Designing a minibinder against a CPXCG motif protein from Acidobacteriota

The chemical problem at this site is to pair with exposed strand backbone while accommodating a mixture of aromatic, aliphatic and charged side chains. Any polar group covered in the process gives up water and needs a new partner. The target is a CPXCG motif-containing cysteine-rich protein from Acidobacteriota, possibly just one domain of it, and the binder has 90 residues. All structures and outcomes here are computed predictions, untested by experiment.

Target sequence: MPHPWFVILCPACGEFWGERGRVPAEGFRSETLVTPCLRCEKDISIEFAYDPSGKLAIESVIDYETMEEGDWSPLLDDRVHWREVN

Starting binder sequence: SKRFRVEAEIRDTGETLTFVIERYDDGTLELDSVLGSEDYLRSIREISVEESGEAIVQIKNNVFIFIEDDNGEVNVFQMPLDEFLRLINQ

Computed backbone of the complex, before any changes:
Amino acid sequence: MPHPWFVILCPACGEFWGERGRVPAEGFRSETLVTPCLRCEKDISIEFAYDPSGKLAIESVIDYETMEEGDWSPLLDDRVHWREVN
Amino acid sequence: SKRFRVEAEIRDTGETLTFVIERYDDGTLELDSVLGSEDYLRSIREISVEESGEAIVQIKNNVFIFIEDDNGEVNVFQMPLDEFLRLINQ
């Protein structure tokens, strides 16, 4: 199964990293991941949801401690990368 | 599940990549996150090997293979893409 990847910009420290997309469970509109920034280790809340065209997208990136969406909450590129070898 | 932070230095550039690997209760490894330069992040391709519980990812022309050792630590091995393809296409 293809897994879209996203580039996340940390709202606290401005570092960016690649994060595997999370698909909403059946019956849910979105999926929320709380994960530490790979640089500053602050907990970041990332909300994934399907956009109107049916593609997985990031709806929000929020500093979990302050609940503030950063000035640089990025929705960069989604990428679907898959290579199967037998 | 348990998460592991693993670093690897790319041999031909010296640039360090940081990986976050998730190990599930059944022993399967999955790549969650990569810290590195934008060019590397844009080139991430997960590789699926049938019946493998290992996490394998291609970033540019390098393949990174994550394997749990006997001590329960996750280690990373890297090789050129063309070498990896030769090994699996024998």

At the start, the binder's third strand forms backbone hydrogen bonds with target G18 and R20, and its fourth strand does so with target R83 and V85. The helix between them rests against target F16, W17 and G18. Each variant carries one substitution and is compared with the parent, the best design up to that point.

E to D at position 50, in the binder's fourth strand, leaves predicted affinity about the same. The glutamate only grazes target V85, and the shorter aspartate makes no lasting contact, so there seems to be little to lose. The parent stays.

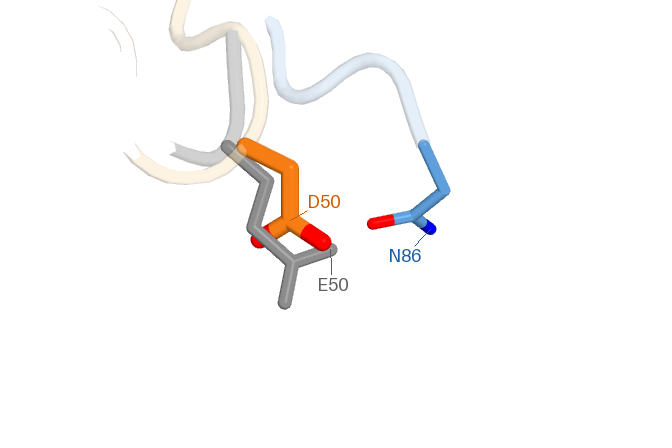
E to D at position 50 near target N86, with the old side chain in gray, the new one in orange and the target in blue. These views use one predicted model apiece and draw its polar contacts as dashes; the text counts only contacts that most of the models share.

L to A at position 41, in the binder's first helix, has a large negative predicted effect. Leucine lies against target F16, W17 and G18, whereas alanine reaches only W17. A methyl group probably covers too little of this patch. Binder R42 picks up contacts with target V7 and S73, but the parent is retained.

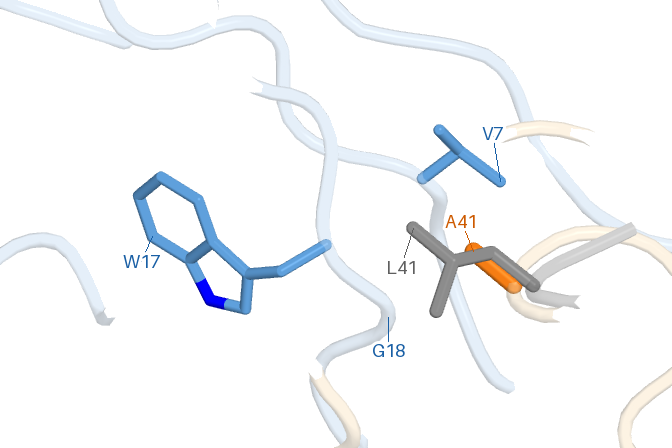
L to A at position 41 with target V7, W17 and G18, the parent superimposed on the variant's pose.

With E to L at position 22, in the binder's second strand, predicted affinity is much lower. Both side chains merely brush target R20, so direct contacts do not explain the drop. It may matter that a negative charge disappears near that arginine, or that binder S33 loses its contacts with target E19 and L38. The glutamate stays.

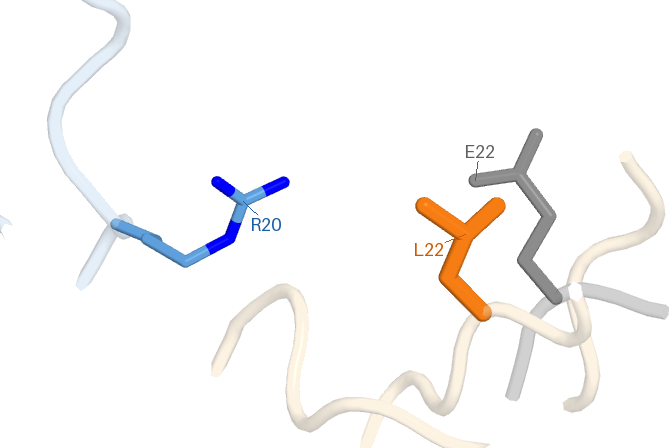
E to L at position 22 beside target R20.

R to L at position 45, in the binder's fourth strand, gives higher predicted affinity. Arginine contacts only target H81, while leucine also lies against W82 and R83. Nearby, binder E46 gains contact with target W82, and binder S48 with target E84. A compact, uncharged side chain plausibly settles more easily against a stretch that has an arginine of its own. This variant becomes the parent.

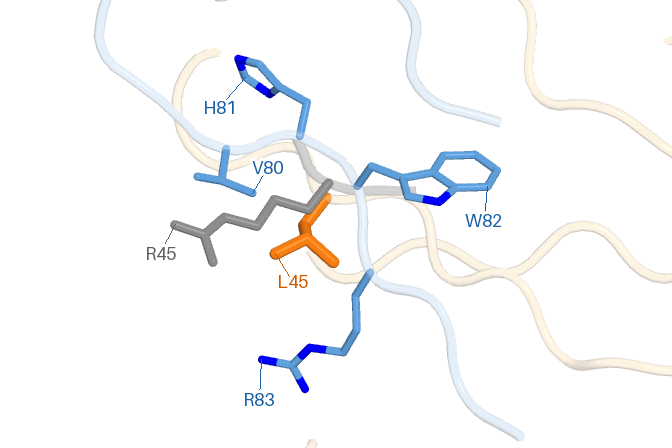
R to L at position 45 with target V80, H81, W82 and R83.

Predicted affinity is much lower for L to Q at position 41. In the new parent, the leucine reaches target L75 as well as F16, W17 and G18. Glutamine hydrogen-bonds to the backbone of F16, W17 and G18 but keeps close packing only with W17. The polar bonds apparently cannot repay the lost hydrophobic burial, and leucine is kept.

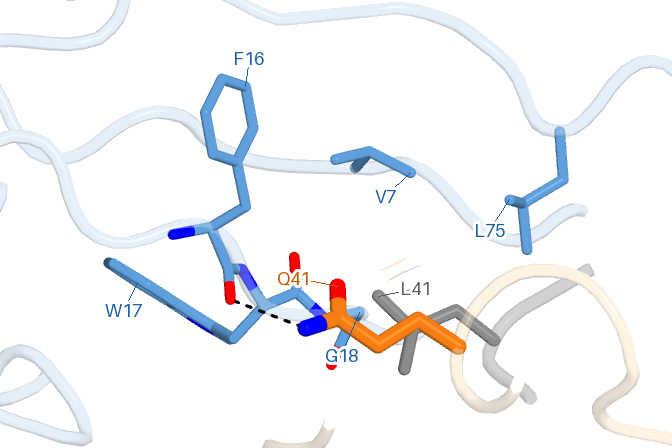
L to Q at position 41 among target V7, F16, W17, G18 and L75.

R to Y at position 3, in the binder's first strand, has a strongly negative predicted effect. The arginine hydrogen-bonds to target T35, and tyrosine finds no stable partner. The bond from binder S33 to target E19 also goes, so the cost may reflect a wider disturbance of the interface. The parent keeps its arginine.

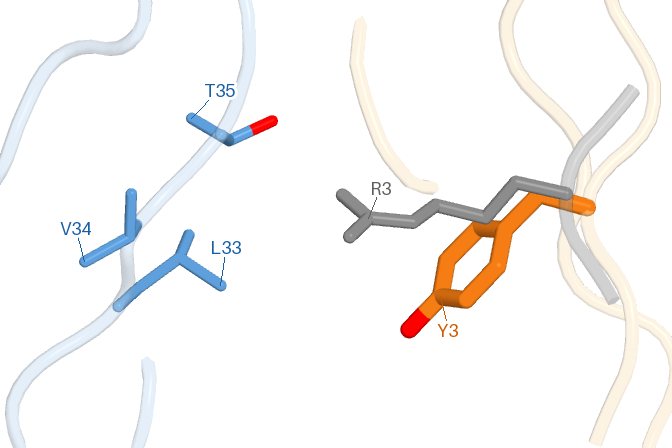
R to Y at position 3 near target L33, V34 and T35.

For E to Q at position 46, in the binder's fourth strand, the predicted effect is neutral. Glutamine gives up the hydrogen bond and packing with target W5, while preserving contact with W82 and backbone pairing with H81 and R83. This suggests that the charge and the bond to W5 are dispensable. The parent is unchanged.

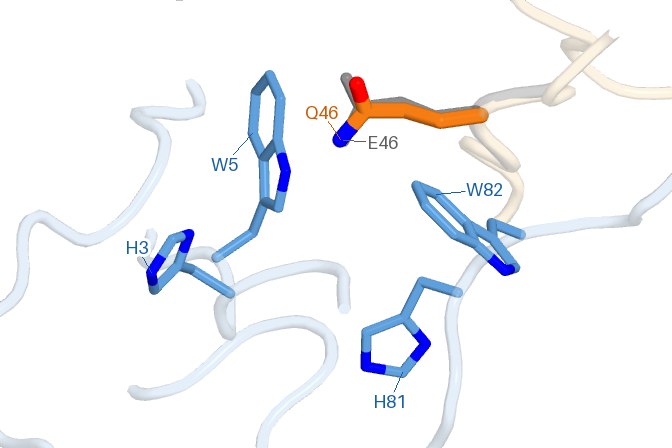
E to Q at position 46 with target H3, W5, H81 and W82.

E to Q at position 38, in the binder's first helix, makes little difference to predicted affinity. Glutamate rests on target F16, and the similarly sized glutamine touches it more lightly. The negative charge seems unimportant here, and the substitution is not carried forward.

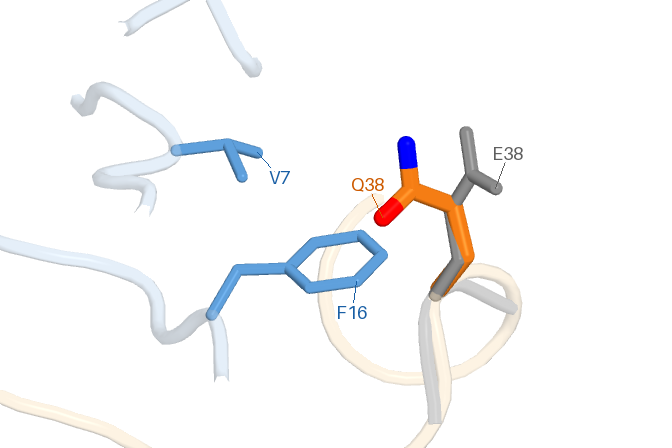
E to Q at position 38 near target V7 and F16.

I to K at position 47, in the binder's fourth strand, makes predicted affinity much lower. The parent's isoleucine sits against target V85, but the variant cannot be placed reliably on the target, so its contacts are unknown. Lysine may be a poor substitute for a branched, nonpolar residue that favors strand structure. It is dropped.

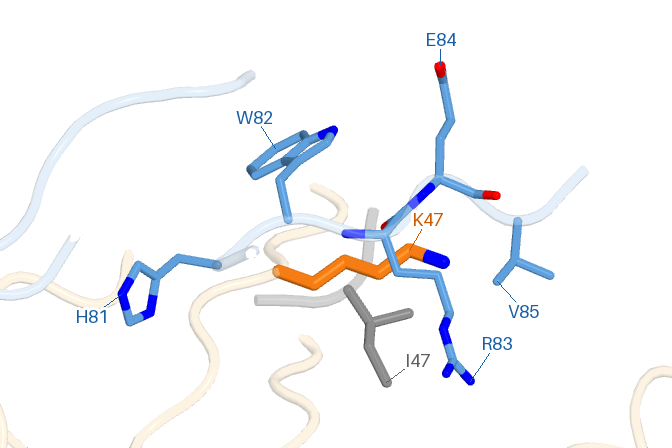
I to K at position 47 with target H81 through V85, the variant superimposed on the parent's pose.

The predicted effect of I to E at position 47 is also large and negative. Contact with target V85 disappears, the binder moves, and its V20 and S33 come away from target L38. Since both charges fare badly, the position probably needs nonpolar character. Isoleucine remains.

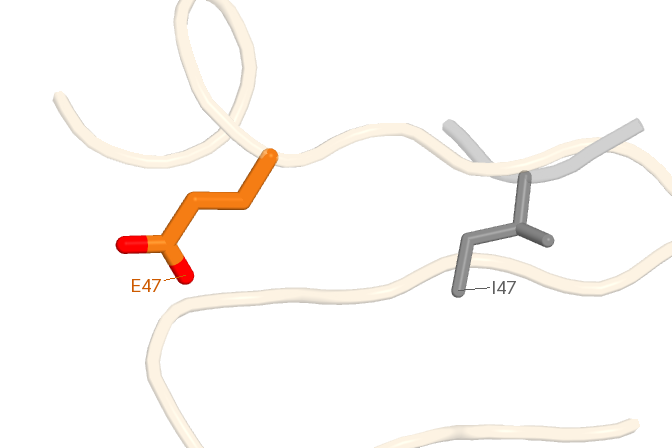
E in place of I at position 47, with the parent superimposed on the variant's pose and no target residue near enough to draw.

L to N at position 41 yields much lower predicted affinity. Asparagine hydrogen-bonds to the backbone of target F16 and stays against W17, but loses leucine's packing with F16, G18 and L75. A roughly leucine-like shape appears insufficient when the side chain is polar. The parent stands.

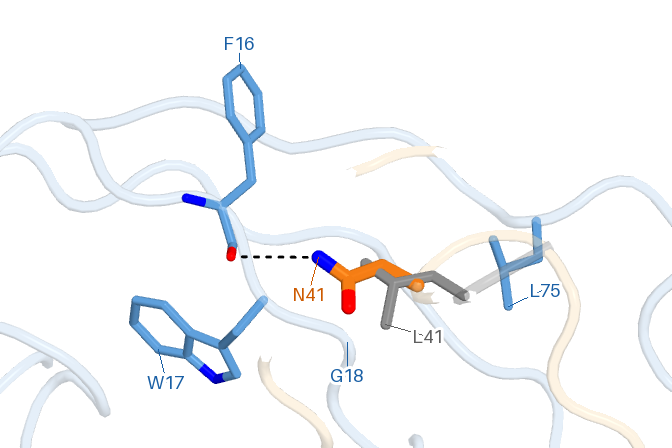
L to N at position 41 with target F16, W17, G18 and L75.

With L to F at position 31, in the binder's third strand, predicted affinity is lower. Both residues contact target W5 and make a backbone hydrogen bond to R20. However, binder V34 and I44 lose their hold on W5, suggesting that the larger ring crowds its neighbors away from the tryptophan. Leucine is retained.

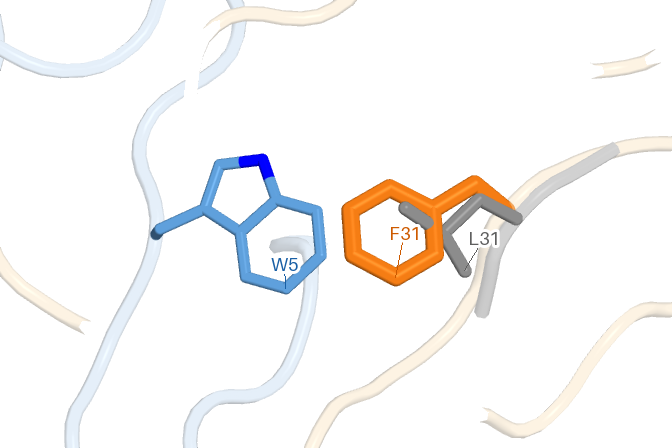
L to F at position 31 against target W5.

S to M at position 33, also in the third strand, has a negative predicted effect. Serine hydrogen-bonds to target E19 and touches L38. Methionine spreads across target W17, E19 and L38 but loses the hydrogen bond. Covering a carboxylate without offering it a partner may cost more than the extra packing returns, and serine stays.

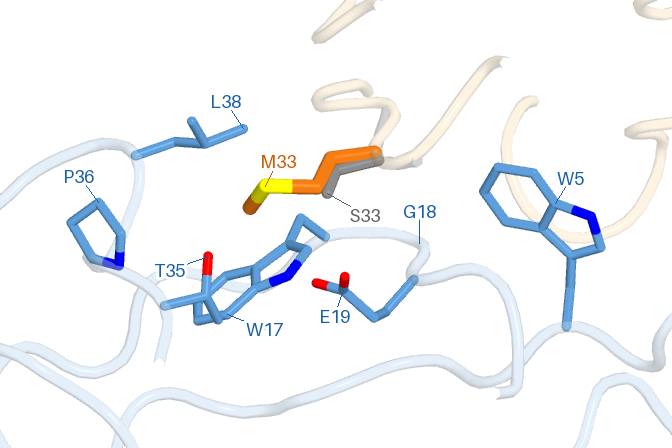
S to M at position 33 among target residues including W17, E19 and L38.

Predicted affinity is far lower with L to E at position 41. Of leucine's contacts with target F16, W17, G18 and L75, glutamate holds only the one with W17. Placing a charge on this largely nonpolar patch probably adds a desolvation penalty to the lost packing. The variant is set aside.

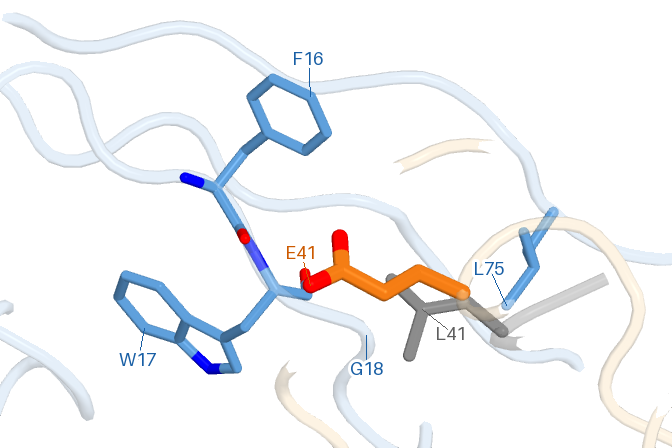
L to E at position 41 with target F16, W17, G18 and L75.

E to W at position 38 has a large negative predicted effect. The parent's glutamate lies on target F16, whereas the variant has no dependable binding arrangement to inspect. Given that glutamine is tolerated, the bulk of tryptophan is a likelier cause than the missing charge. Glutamate is kept.

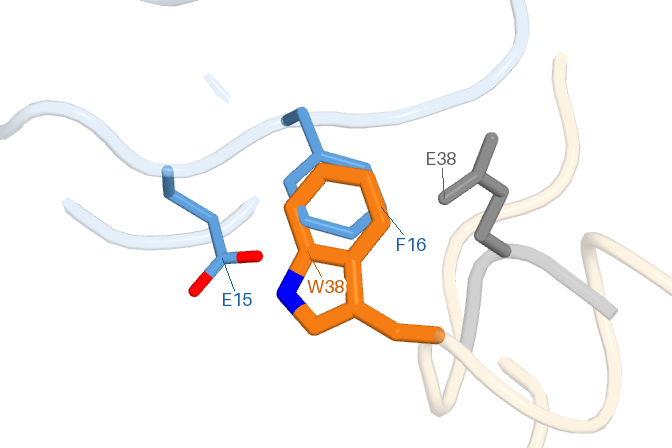
E to W at position 38 near target E15 and F16, the variant superimposed on the parent's pose.

L to A at position 41, now in the parent carrying L45, again gives much lower predicted affinity. Alanine retains target W17 and loses F16, G18 and L75. Binder R42 gains the same contacts with target V7 and S73 as before, seemingly without making up the loss. Leucine stays in place.

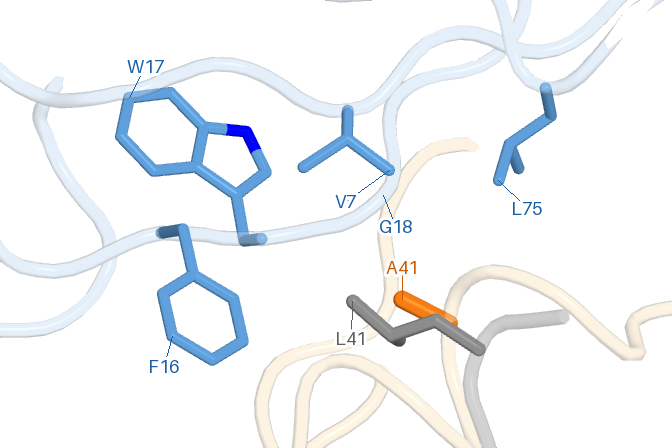
L to A at position 41 with target V7, F16, W17, G18 and L75.

For S to H at position 33, the predicted effect is strongly negative. Serine fits against target E19 and L38, but no trustworthy pose emerges with histidine. Together with the methionine result, this suggests limited room, even for a side chain that can hydrogen-bond. The parent is retained.

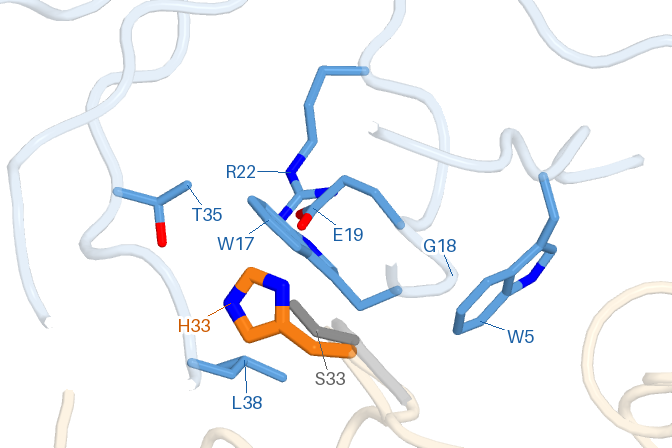
S to H at position 33 among target residues including W17, E19, R22 and L38.

S to A at position 43, in the binder's first helix, leaves predicted affinity essentially unchanged. Neither residue engages the target steadily, which probably explains the tolerance, although binder L45 loses contact with target W82 and R83. The substitution is not adopted.

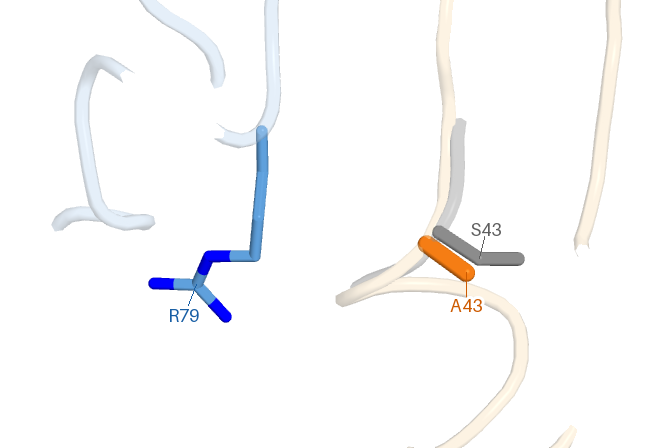
S to A at position 43 near target R79.

E to A at position 46 gives higher predicted affinity. Glutamate contacts target W5 and W82 and pairs through its backbone with H81 and R83. Alanine instead nestles against V80 and W82 as the binder shifts. Binder E30 gains a salt bridge to target R79, and binder R42 hydrogen-bonds to target S73 and the backbone of P74, while binder I44 leaves target W5 and H81. Because glutamine is neutral here, the gain may come from a smaller, nonpolar side chain permitting the new arrangement, more than from charge removal. This variant becomes the parent.

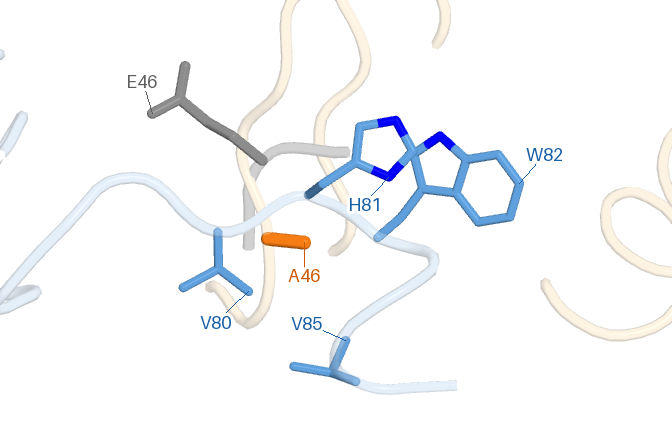
E to A at position 46 with target V80, H81, W82 and V85, the parent superimposed on the variant's pose.

The best design overall combines R to L at position 45 with E to A at position 46. Its predicted affinity is much higher than that of the starting binder, and its interface is modelled with confidence.

Final binder sequence: SKRFRVEAEIRDTGETLTFVIERYDDGTLELDSVLGSEDYLRSILAISVEESGEAIVQIKNNVFIFIEDDNGEVNVFQMPLDEFLRLINQ

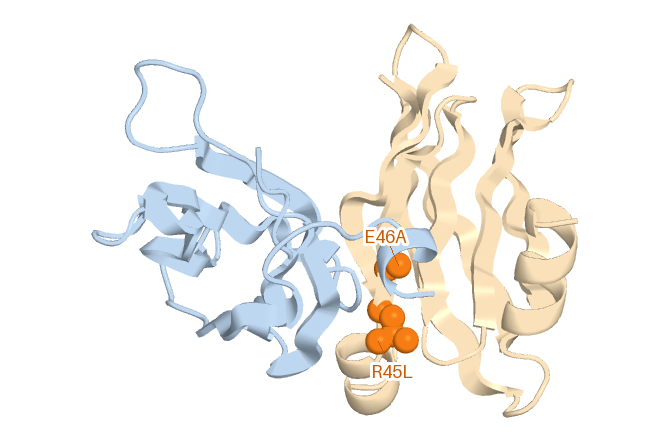
The final complex, with the target in pale blue, the binder in pale orange and the side chains that differ from the start as orange spheres.

The predictions favor a binder that pairs its third strand with target G18 and R20 and supports that pairing with well-fitted hydrophobic side chains. Binder position 41 favors leucine against target F16 and W17, position 31 leucine against target W5, and position 47 isoleucine, which in the final pose meets target W5, L76 and R79. Leucine at 45 and alanine at 46 are preferred, although L45 has no steady target contact in that pose. There, binder A46, I56, F84, L85 and I88 gather around target W82.

On the polar side, the predictions favor a small hydrogen-bonding serine at binder position 33, facing target E19, and retention of binder R3 and E22. Binder E22, E30 and D32 form salt bridges with target R20, with E30 also reaching R79 and D32 reaching R22, though 30 and 32 were never varied. Positions 38, 43 and 50 tolerate the conservative substitutions tried. The changes the predictions advise against are small or polar residues at 41, charge at 47, and added bulk at 31, 33 or 38.